Designing a minibinder against a DUF4377 domain protein

The target is a DUF4377 domain-containing protein from Aliidiomarina soli. Its site comprises a helix bearing T155, E158 and M159, a loop from N160 to S162, and strands carrying G163 to V165, R167 and D183 to D185.

Target sequence: MSRHIKRMCFSLVFILAGCNSSENDEIDNAQVYQVEVAAKPTYAEPGTMHVNTLYVIATGLDGPDVRAGAITGFNHRFGSSYRLEIRRYPSTSSNEADYVHELVQVLEENEDPAGTVYEYPQVTLVDEPVYVNSQGSYMMGPYPFLCGEGVDCDTLVEMNQSGGVVRIELTLTGGDIPVTLTDWD

Starting binder, 68 residues: MKIFYLVRFPDGSSIRVERSRLEKVRRVELPDGTIYKFFQSKDGLALFVQVLKPGAKRSKTYRGERIN

Computed backbone of the complex, before any changes:
């Protein structure tokens, strides 16, 4: 009885180990790790692949770096820094990157001090780095901004595809749209 | 037949720029050291003039319009 019970329990565990193959596939193919996301997006020169004017790298603490915009479920807010837990696993789609990155949770989120100034000293206007979206909001890359009082943001948008080079100053003013364009030249 | 832009500055001065000259000259330095750089809007109806005055740390951009 005990010898047969021991063998049948081992066989049942082995049969349930077929369930482990499903568990092994998830564990073997997935890495969960933390990344840090800076508050200030980086300016991308025209022709930089896979970014639209502004991007932020999510820097791996115990894993590889990834663009924050490529993390499914995460939307970076201009002027806020983050510590995230993300999941990384191989992609099977020929139309996607080699890996998929998904937000598991936000561990920390900190807004920079009100009045922080973010300068972009050499924005090239050979494409459309600053535009008005279909809803009438000013955008720089993927980030909305408010036009500061007395600032001629419409002329800046009109300089798209002109070949000009400008300095852009965004100031953290808070609210639903966290930054305001306070100067350009 | 010739197309001109007029750019007015806050000090009351202005410049007139013939469009055909912009095919060859996009940067002009004046005798006092002032530098102009010229850019056109995509539709060609506006001229942008980036002005760096002597000793200035930053330029200033002004918009002019086609006048004919």
């Amino acid at each position: 009885m005990s010898r047969h019970i021991k063998r049948m329990c081992f066989s049942l565990v082995f049969i349930l180990a077929g369930c482990n193959s499903s568990e092994n596939d998830e564990i073997d193919n997935a890495q969960v790790y933390q990344v840090e996301v800076a508050a200030k997006p980086t300016y991308a020169e025209p022709g930089t692949m896979h970014v639209n004017t502004l991007y932020v790298i999510a820097t791996g603490l115990d894993g590889p770096d990834v663009r924050a915009g490529a993390i499914t479920g995460f939307n970076h807010r201009f002027g806020s820094s983050y510590r995230l837990e993300i999941r990384r696993y191989p992609s099977t789609s020929s139309n996607e990157a080699d890996y998929v990155h998904e937000l598991v949770q936000v561990l920390e989120e900190n807004e920079d001090p009100a009045g922080t100034v973010y300068e972009y000293p050499q924005v090239t206007l050979v494409d459309e780095p600053v535009y008005v979206n279909s809803q009438g909001s000013y955008m720089m890359g993927p980030y909305p901004f408010l036009c500061g009082e007395g600032v001629d943001c419409d002329t800046l948008v009109e300089m798209n595809q002109s070949g000009g080079v400008v300095r852009i100053e965004l100031t953290l003013t808070g609210g639903d749209i966290p930054v305001t364009l306070t100067d350009w030249d | 037949m010739k197309i001109f832009y007029l750019v007015r500055f806050p000090d009351g001065s202005s410049i007139r720029v013939e469009r055909s000259r912009l095919e060859k000259v996009r940067r002009v330095e004046l005798p006092d050291g002032t530098i102009y750089k010229f850019f056109q809007s995509k539709d060609g109806l506006a001229l942008f003039v980036q002005v760096l005055k002597p000793g200035a740390k930053r330029s200033k951009t002004y918009r002019g319009e086609r006048i004919n």

All structures and binding effects here come from computation, and none is an experimental result.

The first variant is R63M, on the binder's sixth strand, where arginine forms a salt bridge with target E158. Predicted binding after R63M is reduced. The model cannot place this binder reliably, probably because neutral methionine leaves the glutamate without its partner.

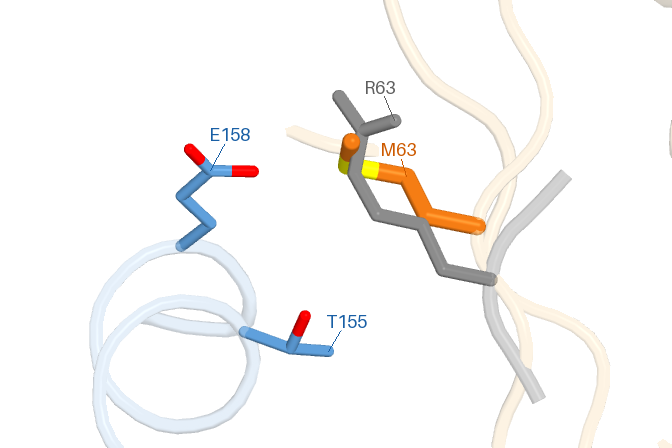
R63M near target T155 and E158, with the old side chain gray, the new one orange and target residues blue. Dashes in these pictures mark polar contacts in a single prediction; the discussion ignores those that don't recur across predictions.

F39T replaces a fourth-strand ring lying against target S162, G163 and G164. With F39T, the modelled association seems to deteriorate. No dependable pose emerges, suggesting that the starting design needs the ring's broad contact with this glycine-rich stretch.

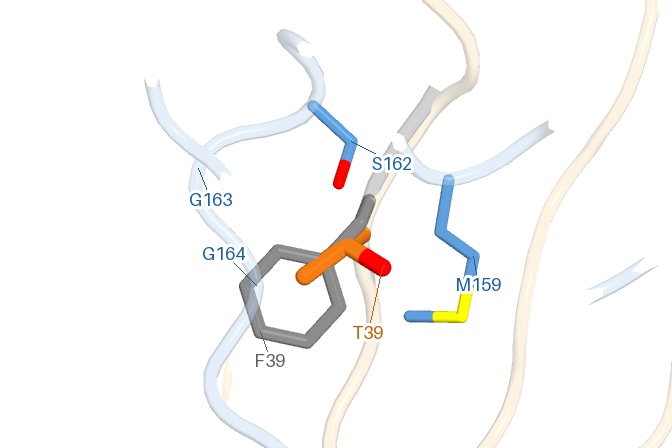
F39T with target M159, S162, G163 and G164.

Next door, Q40L changes a glutamine that only grazes target S162. With Q40L, the binder may well bind about as before, by prediction. Its placement is uncertain, so contacts explain little, and the starting design remains the running best.

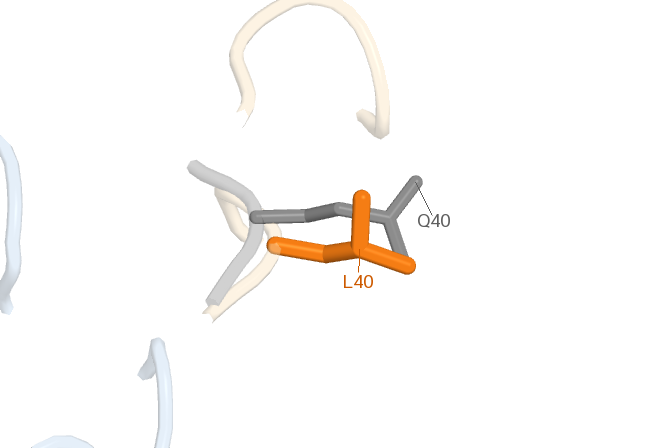
Q40L, with no target residue near enough to draw.

S20I+E23G alters two loop residues, neither in lasting contact with the target. Following S20I+E23G, the binder is expected to bind more tightly, and it becomes the running best. I20 stays clear of the target, but G23 makes a backbone-to-backbone hydrogen bond with target S162. Binder F39 trades target G163 for M159, and binder D43 comes near the like-charged target E158. Glycine's flexibility may let the loop approach, though the two replacements cannot be credited separately.

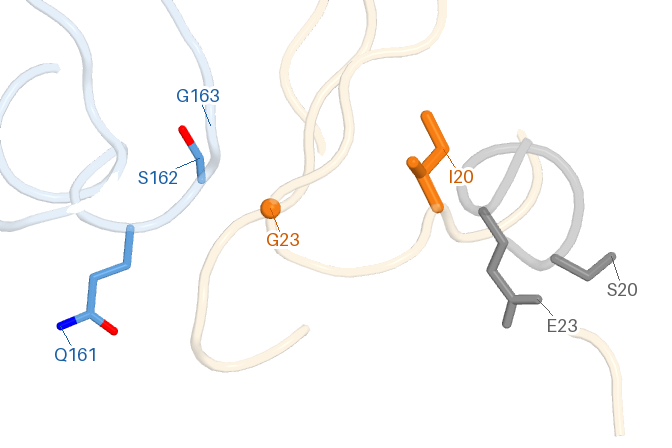
S20I+E23G by target Q161, S162 and G163, with the old binder laid onto the new pose.

L22F+K42R changes a loop leucine that brushes target Q161 and S162, and a loop lysine resting against Q161. The predicted direction for binding is sharply downward. The complex has no trustworthy arrangement. Both side chains grow and could crowd the target's loop, but either may be responsible.

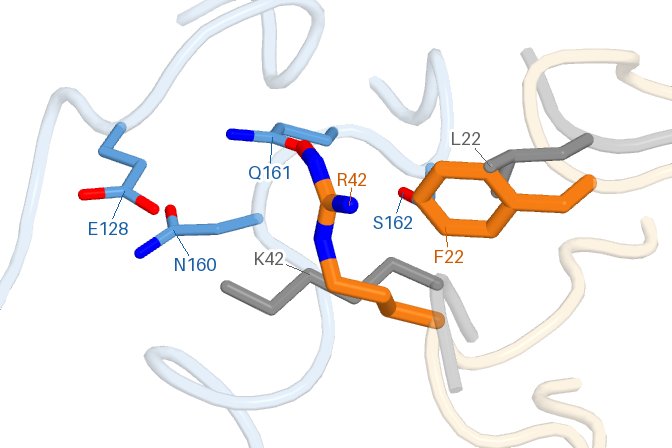
L22F+K42R with target E128, N160, Q161 and S162.

L22N changes that lightly touching leucine alone. Computed binding after L22N is reduced. Asparagine does form a hydrogen bond to the backbone of target Q161, which may not repay the cost of removing water from a polar group or losing leucine's hydrophobic character.

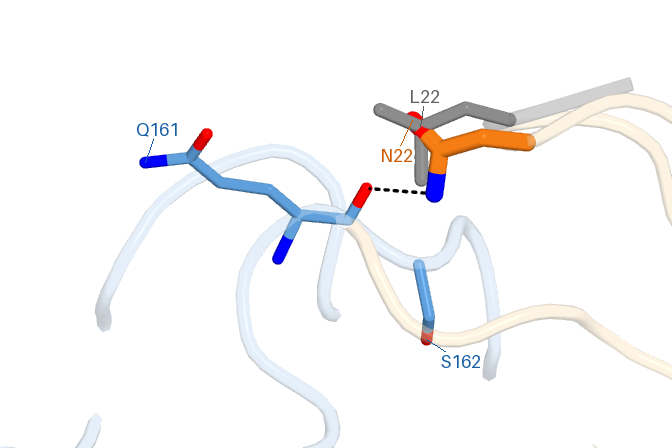
L22N beside target Q161 and S162.

R58V replaces a loop arginine that lies against target R167 and D185 and forms a salt bridge with D183, despite sharing R167's charge. With R58V, the predicted association deteriorates greatly. No convincing pose remains. Short, neutral valine presumably gives up reach and attraction to the aspartates, outweighing any relief from repulsion.

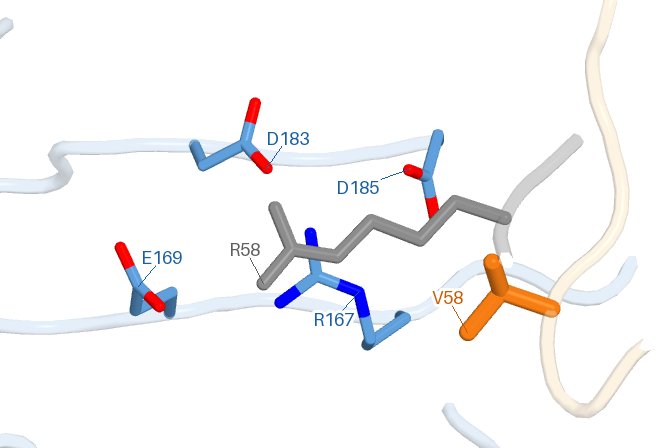
R58V among target R167, E169, D183 and D185.

Q40K+T61I combines a change at the glutamine skimming target S162 with one at a sixth-strand threonine that sits against target M159 and W184. The model suggests this binder may well bind far less avidly. It cannot be positioned with confidence. The added charge or isoleucine's bulk could be the cause.

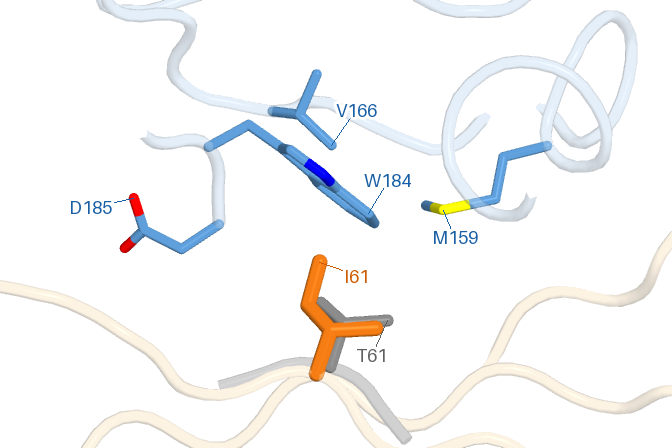
The T61I replacement with target M159, V166, W184 and D185.

F39T now returns on the S20I+E23G background, where the ring contacts target M159, S162 and G164. Following F39T, the binder is predicted to bind more tightly, and the replacement is kept. Threonine only grazes those residues and G163. Elsewhere, binder Q50 gains a hydrogen bond to the backbone of target D185, and binder R58 a salt bridge with target E169. Perhaps, with G23 holding the loop, the ring is no longer needed and a smaller residue lets the binder settle differently. The same replacement can evidently have opposite effects on different backgrounds.

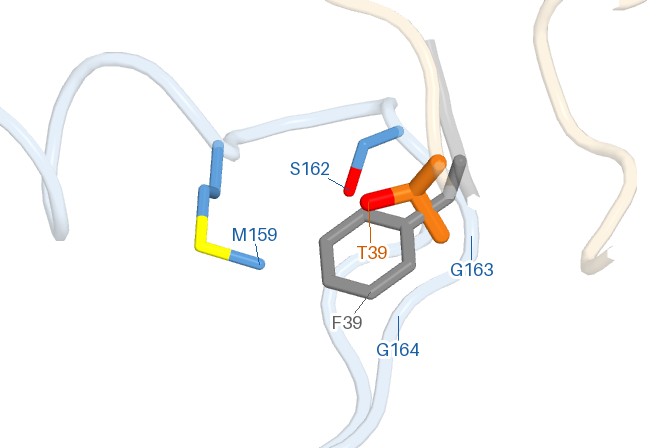
F39T with target M159, S162, G163 and G164.

T61V swaps a hydroxyl for a methyl group on a residue now leaning on target W184. The computed direction for binding is upward, and this variant becomes the running best. Valine contacts both W184 and D185, while binder S59 gains backbone and side-chain hydrogen bonds with D185. A nonpolar group of threonine's size probably suits the tryptophan without adding bulk.

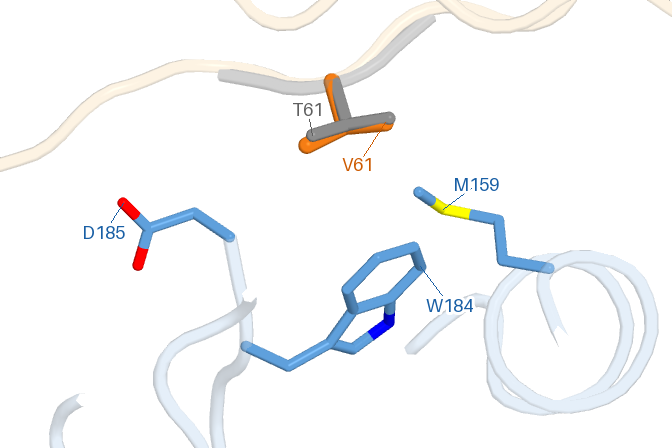
T61V with target M159, W184 and D185.

K42L+R58K changes the lysine against target Q161 and the arginine against target R167 and D185. Predicted binding after K42L+R58K is greatly reduced. L42 makes only glancing contact with target N160 and Q161. K58 keeps the arginine's contacts and adds a salt bridge with target D183, and binder Q50 bonds to the backbone of target V165. Weaker packing at position 42 is a plausible cause, but lysine may also be a poor substitute for arginine's broad, flat tip.

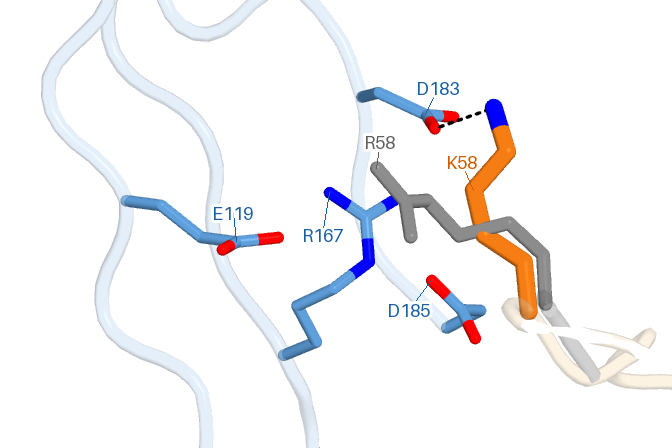
The R58K replacement with target E119, R167, D183 and D185.

R21P changes a loop residue with no persistent target contact. With R21P, the modelled association seems to hold. Proline also stays off the target, so the loop apparently tolerates its rigidity. The running best is unchanged.

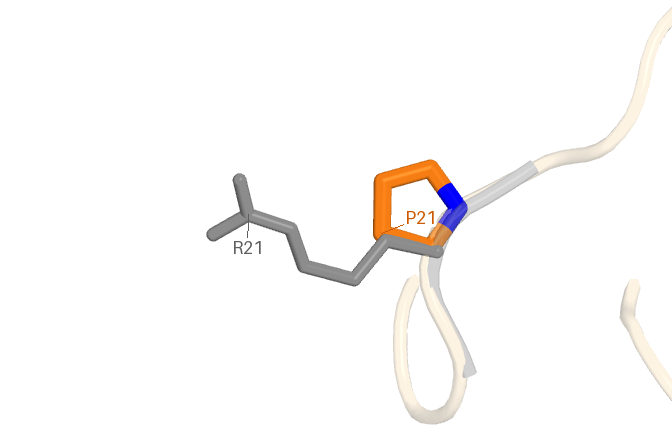
R21P, with no target residue within drawing range.

S14V+Q40T alters a second-strand serine away from the interface and the glutamine at the edge of target S162. With this pair, the binder is expected to bind less avidly. V14 remains out of contact, T40 still just reaches S162, and binder Q50 bonds to the backbone of target V165. These contacts do not explain the loss.

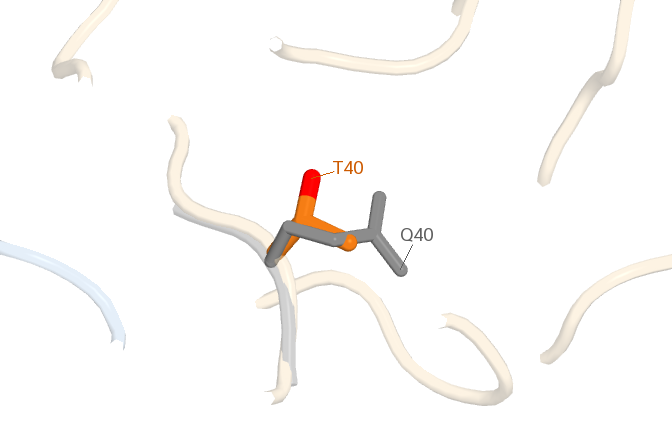
The Q40T replacement, with no target residue close enough to show.

T39F restores the ring where threonine lightly meets target M159 and S162 to G164. Following T39F, the binder is predicted to bind far less tightly. Phenylalanine presses on M159, S162 and G164, binder V61 gains contact with M159, and binder Q50 bonds to the backbone of target V165. The extra packing does not help, possibly because the ring disturbs the seating this background prefers.

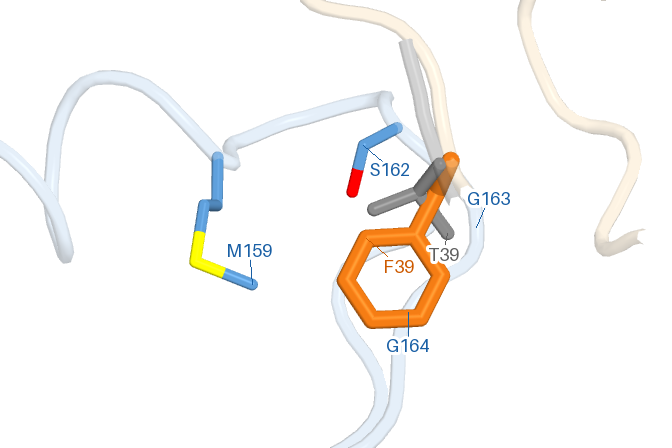
T39F with target M159, S162, G163 and G164.

G23S adds a side chain to the glycine whose backbone bonds with target S162. The predicted direction for binding is steeply downward. The model finds no reliable pose. Even a small side chain may obstruct the approach or disfavor the backbone shape required, which would also fit the earlier gain when glutamate was removed.

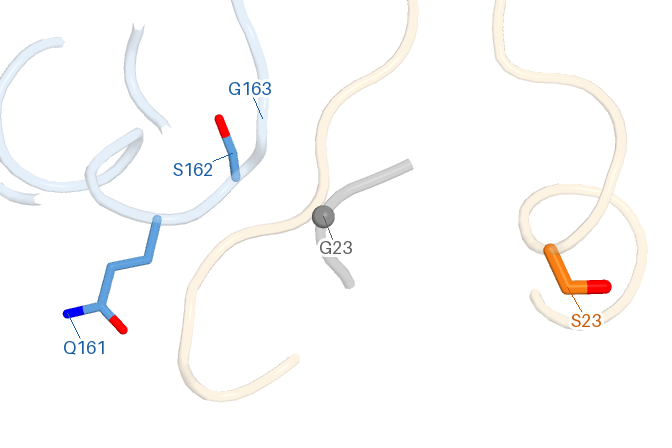
G23S by target Q161, S162 and G163, with the variant laid onto the earlier design's pose.

The best design overall is S20I+E23G+F39T+T61V. It is predicted to bind far better than the start, with a confidently modelled interface.

Final binder: MKIFYLVRFPDGSSIRVERIRLGKVRRVELPDGTIYKFTQSKDGLALFVQVLKPGAKRSKVYRGERIN

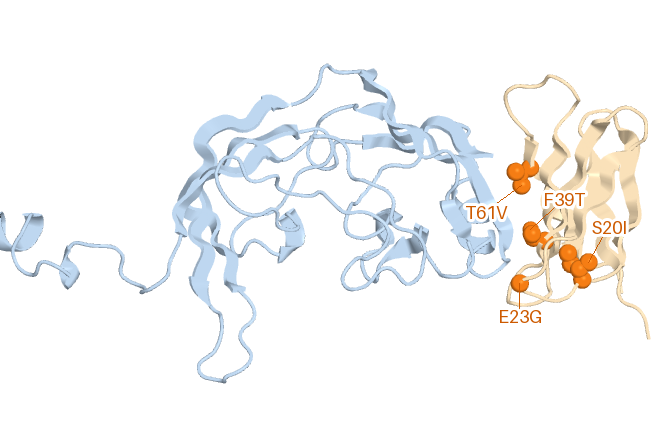
The whole final complex, with the target pale blue, the binder pale orange and side chains that differ from the start as orange spheres.

For this target, the predictions favor glycine at binder position 23, its backbone paired with target S162, and, once that is in place, a small residue such as threonine at 39. At the target's helix they favor R63 opposite E158, with binder F48, never varied, covering T155, E158 and M159. At the target's C-terminal end they favor compact, nonpolar V61 against W184 and long, positive R58 by the aspartates, while binder Q50 and S59 hydrogen-bond to D185. Binder L22 and K42 are best retained beside target Q161, although K42 was only changed in pairs. The predictions argue against neutral replacements at 58 or 63, a side chain at 23, a ring at 39 in the final background, and assuming that an added contact means a better binder.